The target was the glyoxalase/fosfomycin resistance/dioxygenase domain-containing protein of Treponema socranskii.

Target sequence: MVFDHVCLQVSDILWCIQLFSDVFGMKISKHSGDLSHPSQVWLDAVLQLNEVKNATDNGTGIFGHLACCVPDTDAIIKKLYAYGGKSLPQGINWVQLPNGIILEILQQE

Starting minibinder sequence: DEDEDEDEDDADADMLGDSPAGKAFRAMLKKMTLQEQILFLIMLIQALENSSEPNSPRTKRIIRRARRLLRRVQRRAAAQ

Predicted starting complex, target first:
Amino acid sequence: MVFDHVCLQVSDILWCIQLFSDVFGMKISKHSGDLSHPSQVWLDAVLQLNEVKNATDNGTGIFGHLACCVPDTDAIIKKLYAYGGKSLPQGINWVQLPNGIILEILQQE
Amino acid sequence: DEDEDEDEDDADADMLGDSPAGKAFRAMLKKMTLQEQILFLIMLIQALENSSEPNSPRTKRIIRRARRLLRRVQRRAAAQ
Repeated sequence: MVFDHVCLQVSDILWCIQLFSDVFGMKISKHSGDLSHPSQVWLDAVLQLNEVKNATDNGTGIFGHLACCVPDTDAIIKKLYAYGGKSLPQGINWVQLPNGIILEILQQE
Repeated sequence: DEDEDEDEDDADADMLGDSPAGKAFRAMLKKMTLQEQILFLIMLIQALENSSEPNSPRTKRIIRRARRLLRRVQRRAAAQ
């Protein structure tokens, strides 16, 4: 299993870009929206930042979801269900754990 | 190497440096649940290990400090 990316739901995306640049040396690898104030960025292809208003952060807080690459998506999803995971409307490869963590399960190449 | 289970203030002050950015990172991390912190730290360590300079002294120090923080968070999660 390899981590593909983590999504963070942030209220000040420009400040967060600067933070990860200063602390970790990460750089924008992709963006959505206006370049001067994007609505979403990817840092080093592994960290996805989504700008949200604080009142609409999906009620889950700053951690959006974790995307994992696995050898057998069907087997992993079944195991997650056995541990109390639940399907999500985003797709069959999206599972919410009982502790609230949202996983996106991707096929390892 | 993991003997440095110092009090949280000292570990946090040194985590990723004493800069305002280092303090802001730790404050952001604490807004997550312990399980979220574990996953986020594992992902960051993986990213640093796959970076262009994984063996530089600065990168090695950041990885070492991130692993120490990860183990502390793992112990807190296990105590719940």

All structures and effects on binding were computed rather than measured.

## Design 1: M28I

M28I was predicted to make no real difference to binding. In the binder's first helix, M28 had packed against target L8, L19, F20 and I62, whereas the shorter, branched isoleucine reached only L19 and I62. Elsewhere, binder K31 gained a contact with target I62, while binder L16, M32 and F40 lost some packing. Methionine's full reach appeared dispensable, but the starting design remained the template.

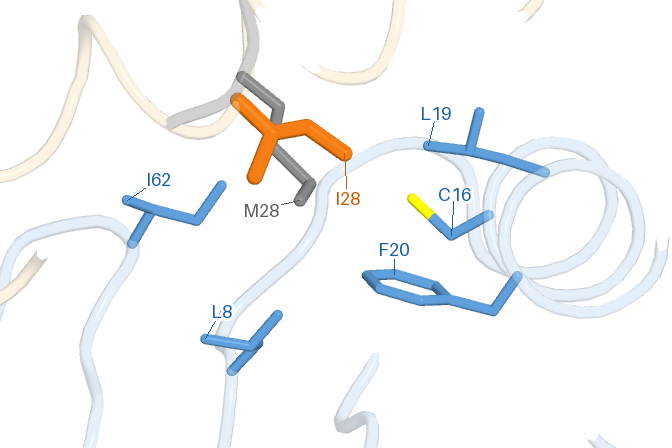
M28I beside target L8, L19, F20 and I62, with the old side chain in gray, the new one in orange and target residues in blue. Dashes in these pictures mark polar contacts in a single prediction; the text counts only contacts that most of the models share.

## Design 2: M43F

The prediction was that M43F strengthened binding. In helix 2, methionine had contacted target F3, V6 and V46; phenylalanine kept these partners and added H5 and L47. The broad, rigid ring probably covered this largely hydrophobic strand surface more completely. The edit was carried into the template.

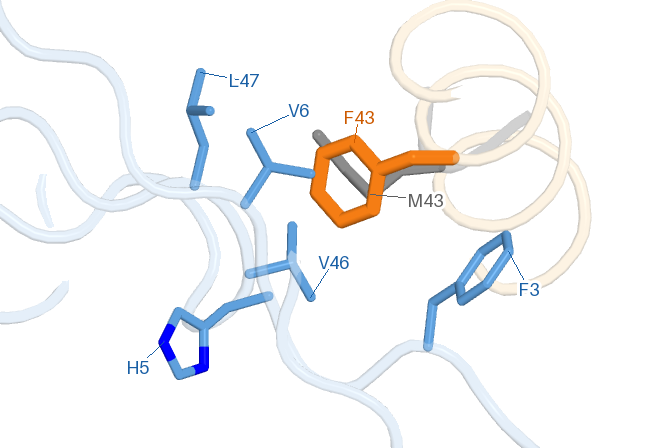
M43F with target F3, H5, V6, V46 and L47.

## Design 3: E36N

Adding E36N to the binder was expected to make binding far weaker. E36, in helix 2, had rested against target F63, but with asparagine the binder could not be placed reliably on the target. Asparagine is one methylene shorter and may have brought a polar amide to where glutamate's aliphatic stem met the ring. The template kept E36.

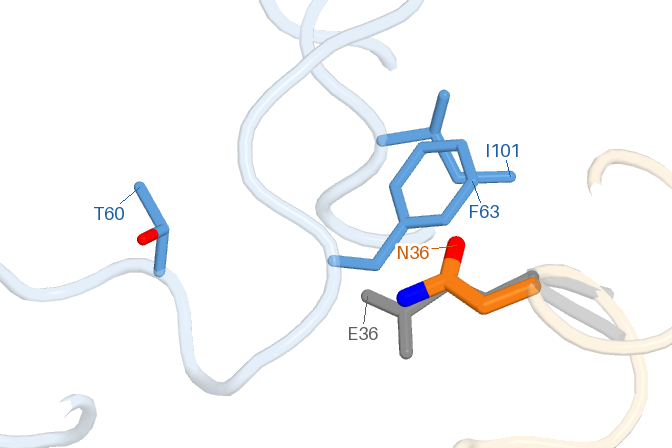
E36N overlaid on the template's pose, near target T60, F63 and I101.

## Design 4: R58I

For R58I, predicted binding was down. From helix 3, R58 had hydrogen-bonded to the backbone of target D22 and V23. Isoleucine has no side-chain donor and made no persistent contact. A new contact between binder M15 and target F24 apparently did not offset the lost hydrogen bonds, and R58 was retained.

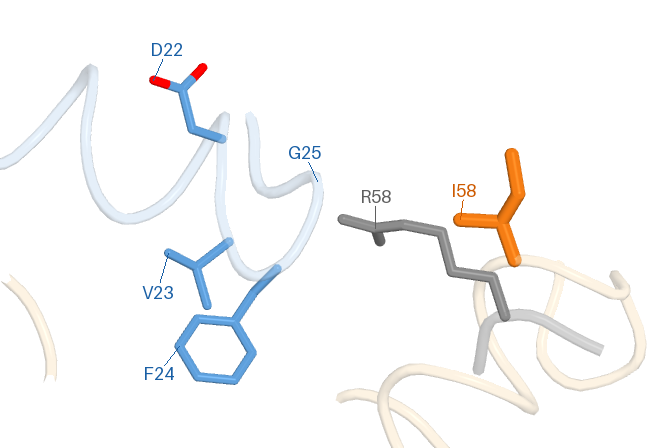
R58I with target D22, V23, F24 and G25.

## Design 5: F25Y

F25Y was predicted to be worse for binding. In helix 1, F25 had packed against target F20 and F24. Tyrosine kept only F24, and binder F40 also lost contact with target L47. The added hydroxyl was probably hard to accommodate among these nonpolar rings. The edit was dropped.

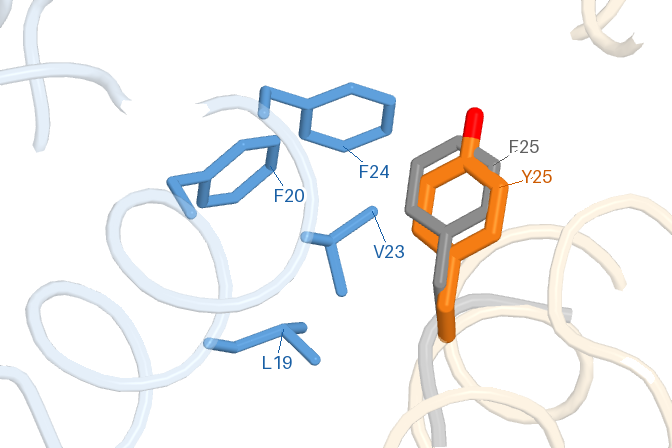
F25Y with target L19, F20, V23 and F24.

## Design 6: E36Q

The modelling suggested that E36Q left binding essentially unchanged. Glutamine lay against target F63 as glutamate had. Because it preserves glutamate's length without the charge, the contrast with E36N implied that reach mattered more than charge at this helix 2 position. The template was not updated.

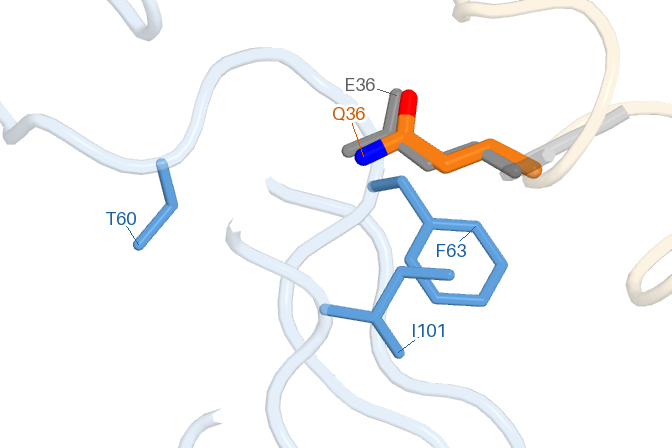
E36Q with target T60, F63 and I101.

## Design 7: K31I and F43E

Adding K31I and F43E was predicted to make binding much weaker. Binder K31, in helix 1, had only grazed target I62, whereas F43 had covered target F3, H5, V6, V46 and L47. No dependable arrangement of the complex emerged. Placing a carboxylate on that hydrophobic surface was a plausible cause, although the edits were not separated. Neither was kept.

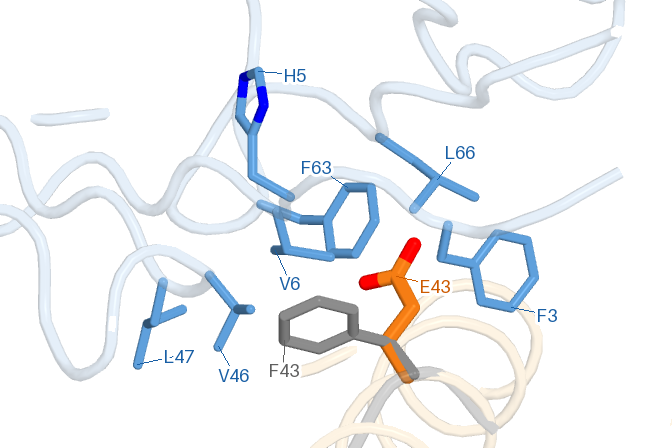
F43E overlaid on the template's pose, near target F3, H5, V6, V46 and L47.

## Design 8: M15P and I42M

For M15P with I42M, computed binding was up. Binder position 15, in a loop, had no lasting target contact before or after, and position 42, in helix 2, packed against target F3 with either side chain. The contacts therefore did not explain the gain. Proline may have restrained the loop, and methionine generally suits a helix better than isoleucine, but neither effect was isolated. Both edits entered the template.

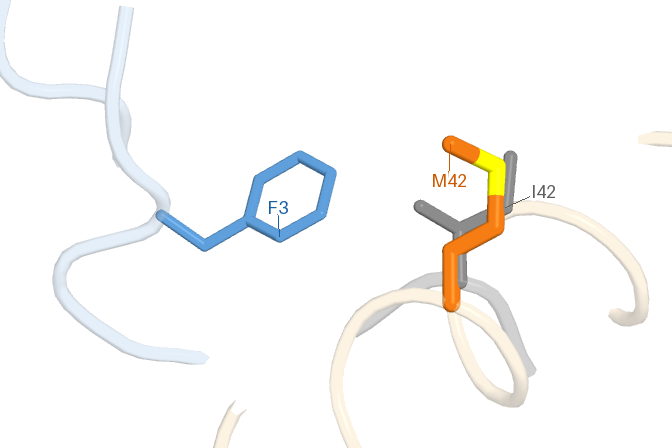
I42M with target F3.

## Design 9: L16F and E36M

L16F with E36M was predicted to be worse for binding. In a binder loop, F16 packed against target V23 and F24, which leucine had only brushed. In helix 2, M36 kept glutamate's contacts with target F63 and I101 and added T60. Binder K31 gained packing and a backbone-to-backbone hydrogen bond with target I62, and binder T33 reached target T60.

However, binder F25 lost target F20, and binder L39 lost target L66. The new peripheral contacts may have come at the expense of more valuable central packing. Both edits were discarded.

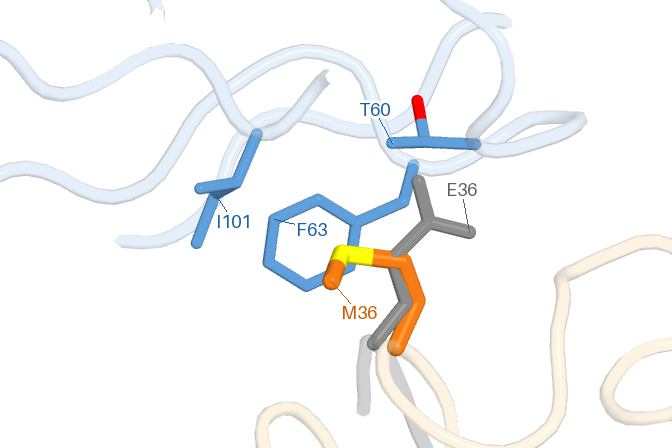
E36M with target T60, F63 and I101.

## Design 10: L44E

The prediction was that L44E greatly weakened binding. L44, in helix 2, had sat against target F24, and the glutamate variant yielded no trustworthy binding geometry. Burying a charge beside an aromatic ring would carry a desolvation cost, which may account for the result. L44 stayed in the template.

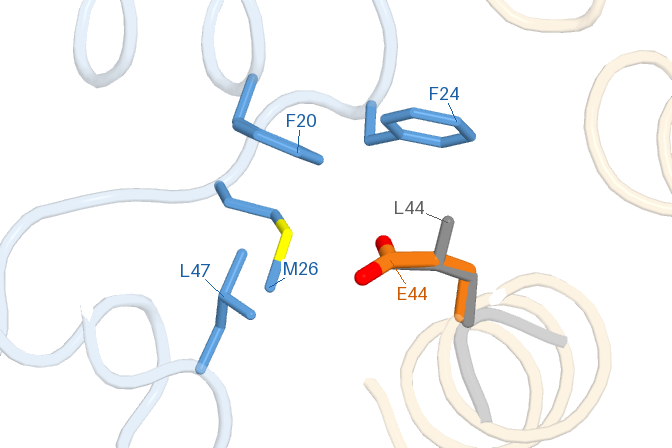
L44E overlaid on the template's pose, near target F20, F24, M26 and L47.

## Design 11: A66L

Adding A66L to the binder was expected to make binding tighter. Alanine, in helix 3, had made no consistent target contact, whereas leucine reached target F24. Binder R58 also gained a hydrogen bond to the backbone of target V23. The larger side chain probably filled open space beside F24 and may have steadied helix 3 against the target. This design became the template.

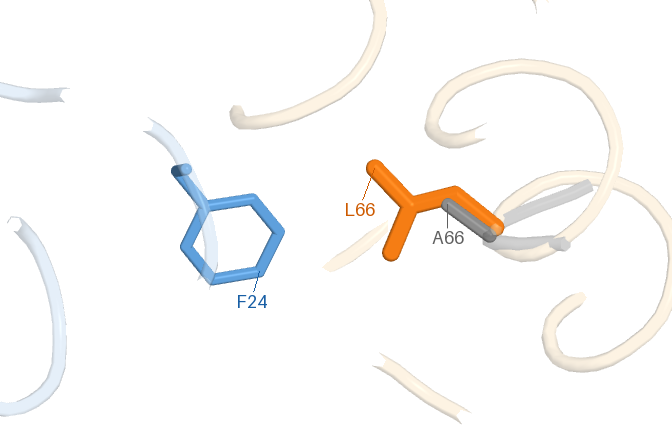
A66L with target F24.

## Design 12: D18N

For D18N, predicted binding was flat. Neither aspartate nor asparagine engaged the target steadily from this binder loop, so the charge seemed to matter little there. The template retained D18.

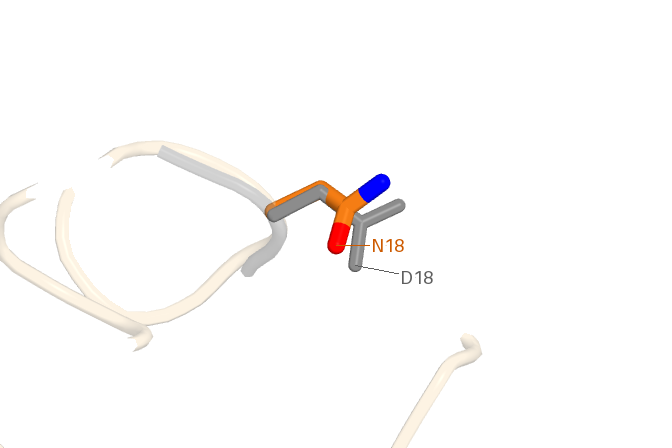
D18N, with no target residue near enough to be drawn.

## Design 13: F25Y

F25Y, applied to the updated template, was predicted to be far worse for binding. As in design 5, tyrosine kept target F24 but lost F20, again suggesting that this aromatic patch disfavored a hydroxyl. The contacts did not show why the penalty was larger this time. F25 was retained.

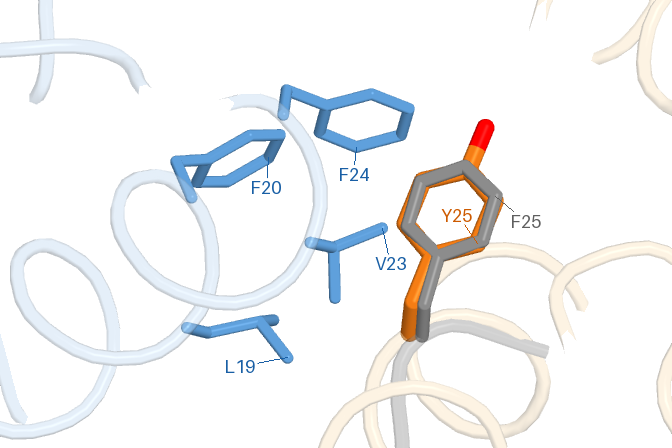
F25Y with target L19, F20, V23 and F24.

## Design 14: Q46M

The modelling indicated that Q46M sharply weakened binding. In helix 2, Q46 had both packed against target F3 and hydrogen-bonded to its backbone. Methionine preserved the packing but lost the bond. The amide therefore appeared to be the important feature, probably because it satisfied a backbone polar group on the target strand. The edit was rejected.

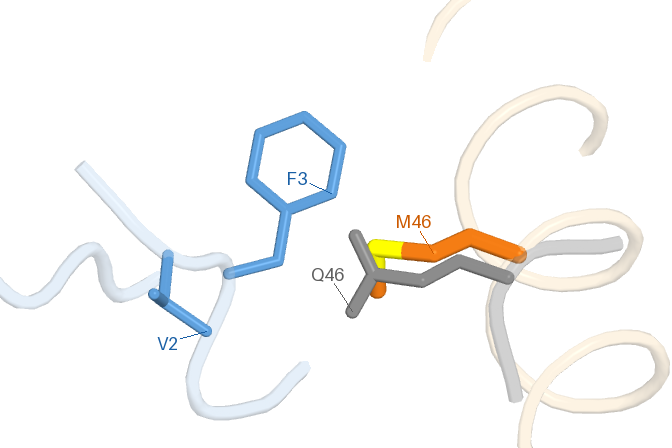
Q46M with target V2 and F3.

## Design 15: F43A

Adding F43A was predicted to make binding far weaker. Alanine still touched target F3 but gave up H5, V6, V46 and L47. Nearby packing also shifted: binder F40 lost target F63, M42 lost target F3, and L44 exchanged target F24 for V46. Binder F25 and L39 picked up target V23 and F63, respectively, but this apparently could not compensate for the missing ring. The template kept F43.

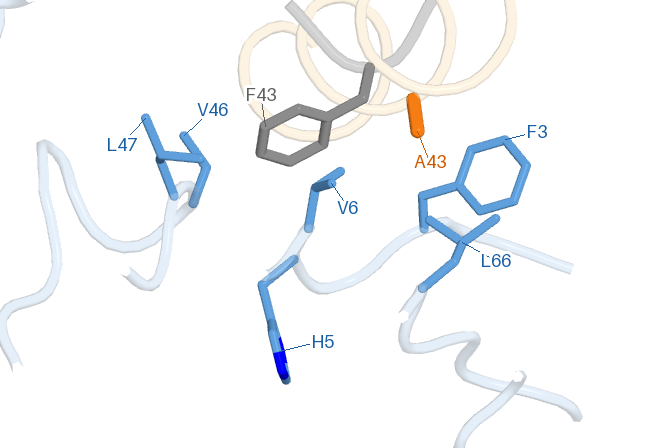
F43A with target F3, H5, V6, V46, L47 and L66.

## Design 16: Q35Y, F43I and R58N

For Q35Y, F43I and R58N together, computed binding was down steeply. In the template, Q35 of helix 2 had skimmed target N99 and I101, F43 had covered the target strands, and R58 had bonded to the backbone of target D22 and V23. The variant's placement was too uncertain to assign new contacts. Losing both the ring and arginine's reach may have contributed, but no single edit could be blamed. None was carried forward.

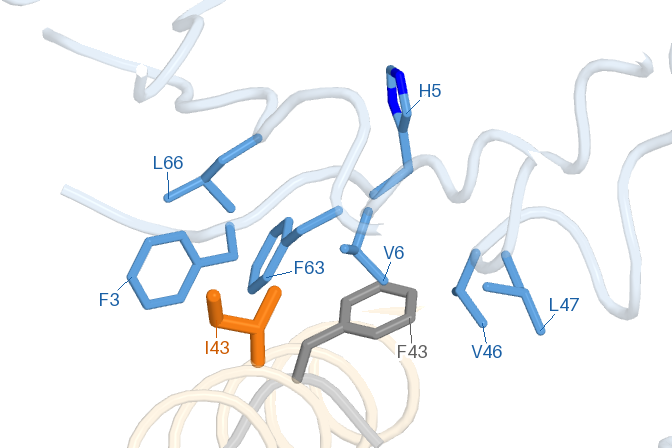
F43I overlaid on the template's pose, near target F3, H5, V6, V46 and L47.

## Design 17: A13G, M28L and I62L

The combination of A13G, M28L and I62L was predicted to be better for binding. Binder loop position 13 had no stable target contact as either residue. In helix 1, L28 kept target F20 and I62 but lost L19, while in helix 3, binder L62 packed against target F24 as isoleucine had. Binder L16 lost its contact with target F24.

These contacts did not account for the improvement. Leucine's high helix propensity may have helped, although the edits were not tested separately. All three were carried forward.

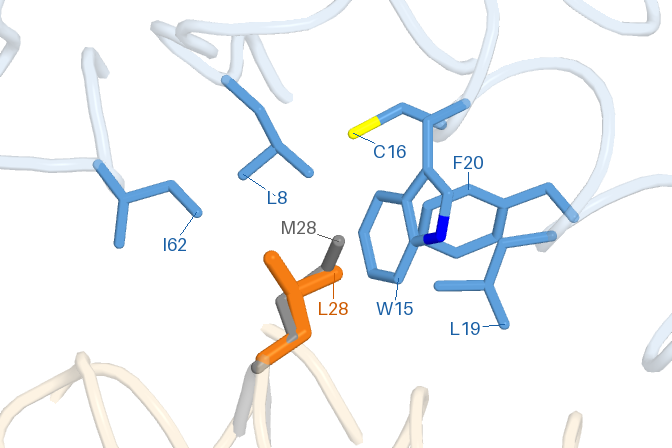
M28L with target L8, W15, L19, F20 and I62.

## Final design

Design 17 was the best overall, with predicted binding far stronger than that of the starting design. It carried A13G, M15P, M28L, I42M, M43F, I62L and A66L, and its interface was modelled with confidence.

Final sequence: DEDEDEDEDDADGDPLGDSPAGKAFRALLKKMTLQEQILFLMFLIQALENSSEPNSPRTKRLIRRLRRLLRRVQRRAAAQ

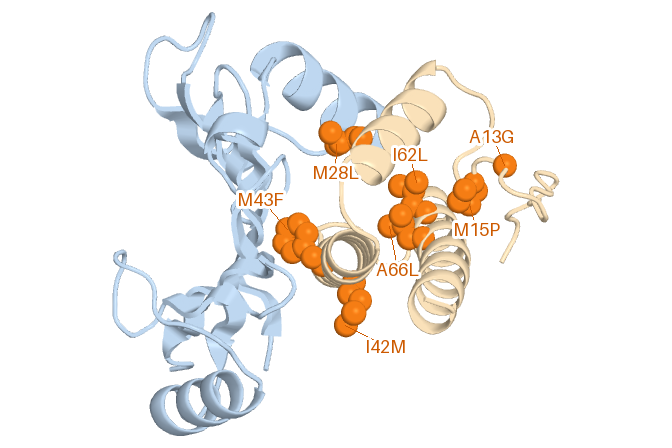
The whole final complex, with the target in pale blue, the binder in pale orange and side chains that differ from the start as orange spheres.

## What the predictions favored

The predictions favored a hydrophobic face on binder helix 2, laid across the target's strands. Phenylalanine was the best residue tried at position 43, covering target F3, H5, V6, V46 and L47. Binder L39, F40 and M42 extended this face, although their individual contributions were not tested. A second patch, around target F20 and F24, favored phenylalanine at binder position 25 and leucine at 44 and 66, and accommodated leucine at 28 and 62.

Around this packing, the predictions favored long polar side chains that reached the target's backbone: Q46 to F3, and R58 to D22 and V23. Binder position 36 accepted glutamate or glutamine beside target F63, but not the shorter asparagine.

The predictions disfavored a negative charge within the hydrophobic face, a hydroxyl on the ring at position 25, a small residue at 43, and nonpolar replacements for Q46 or R58. Additional contacts did not by themselves ensure better predicted binding, particularly when existing packing was lost.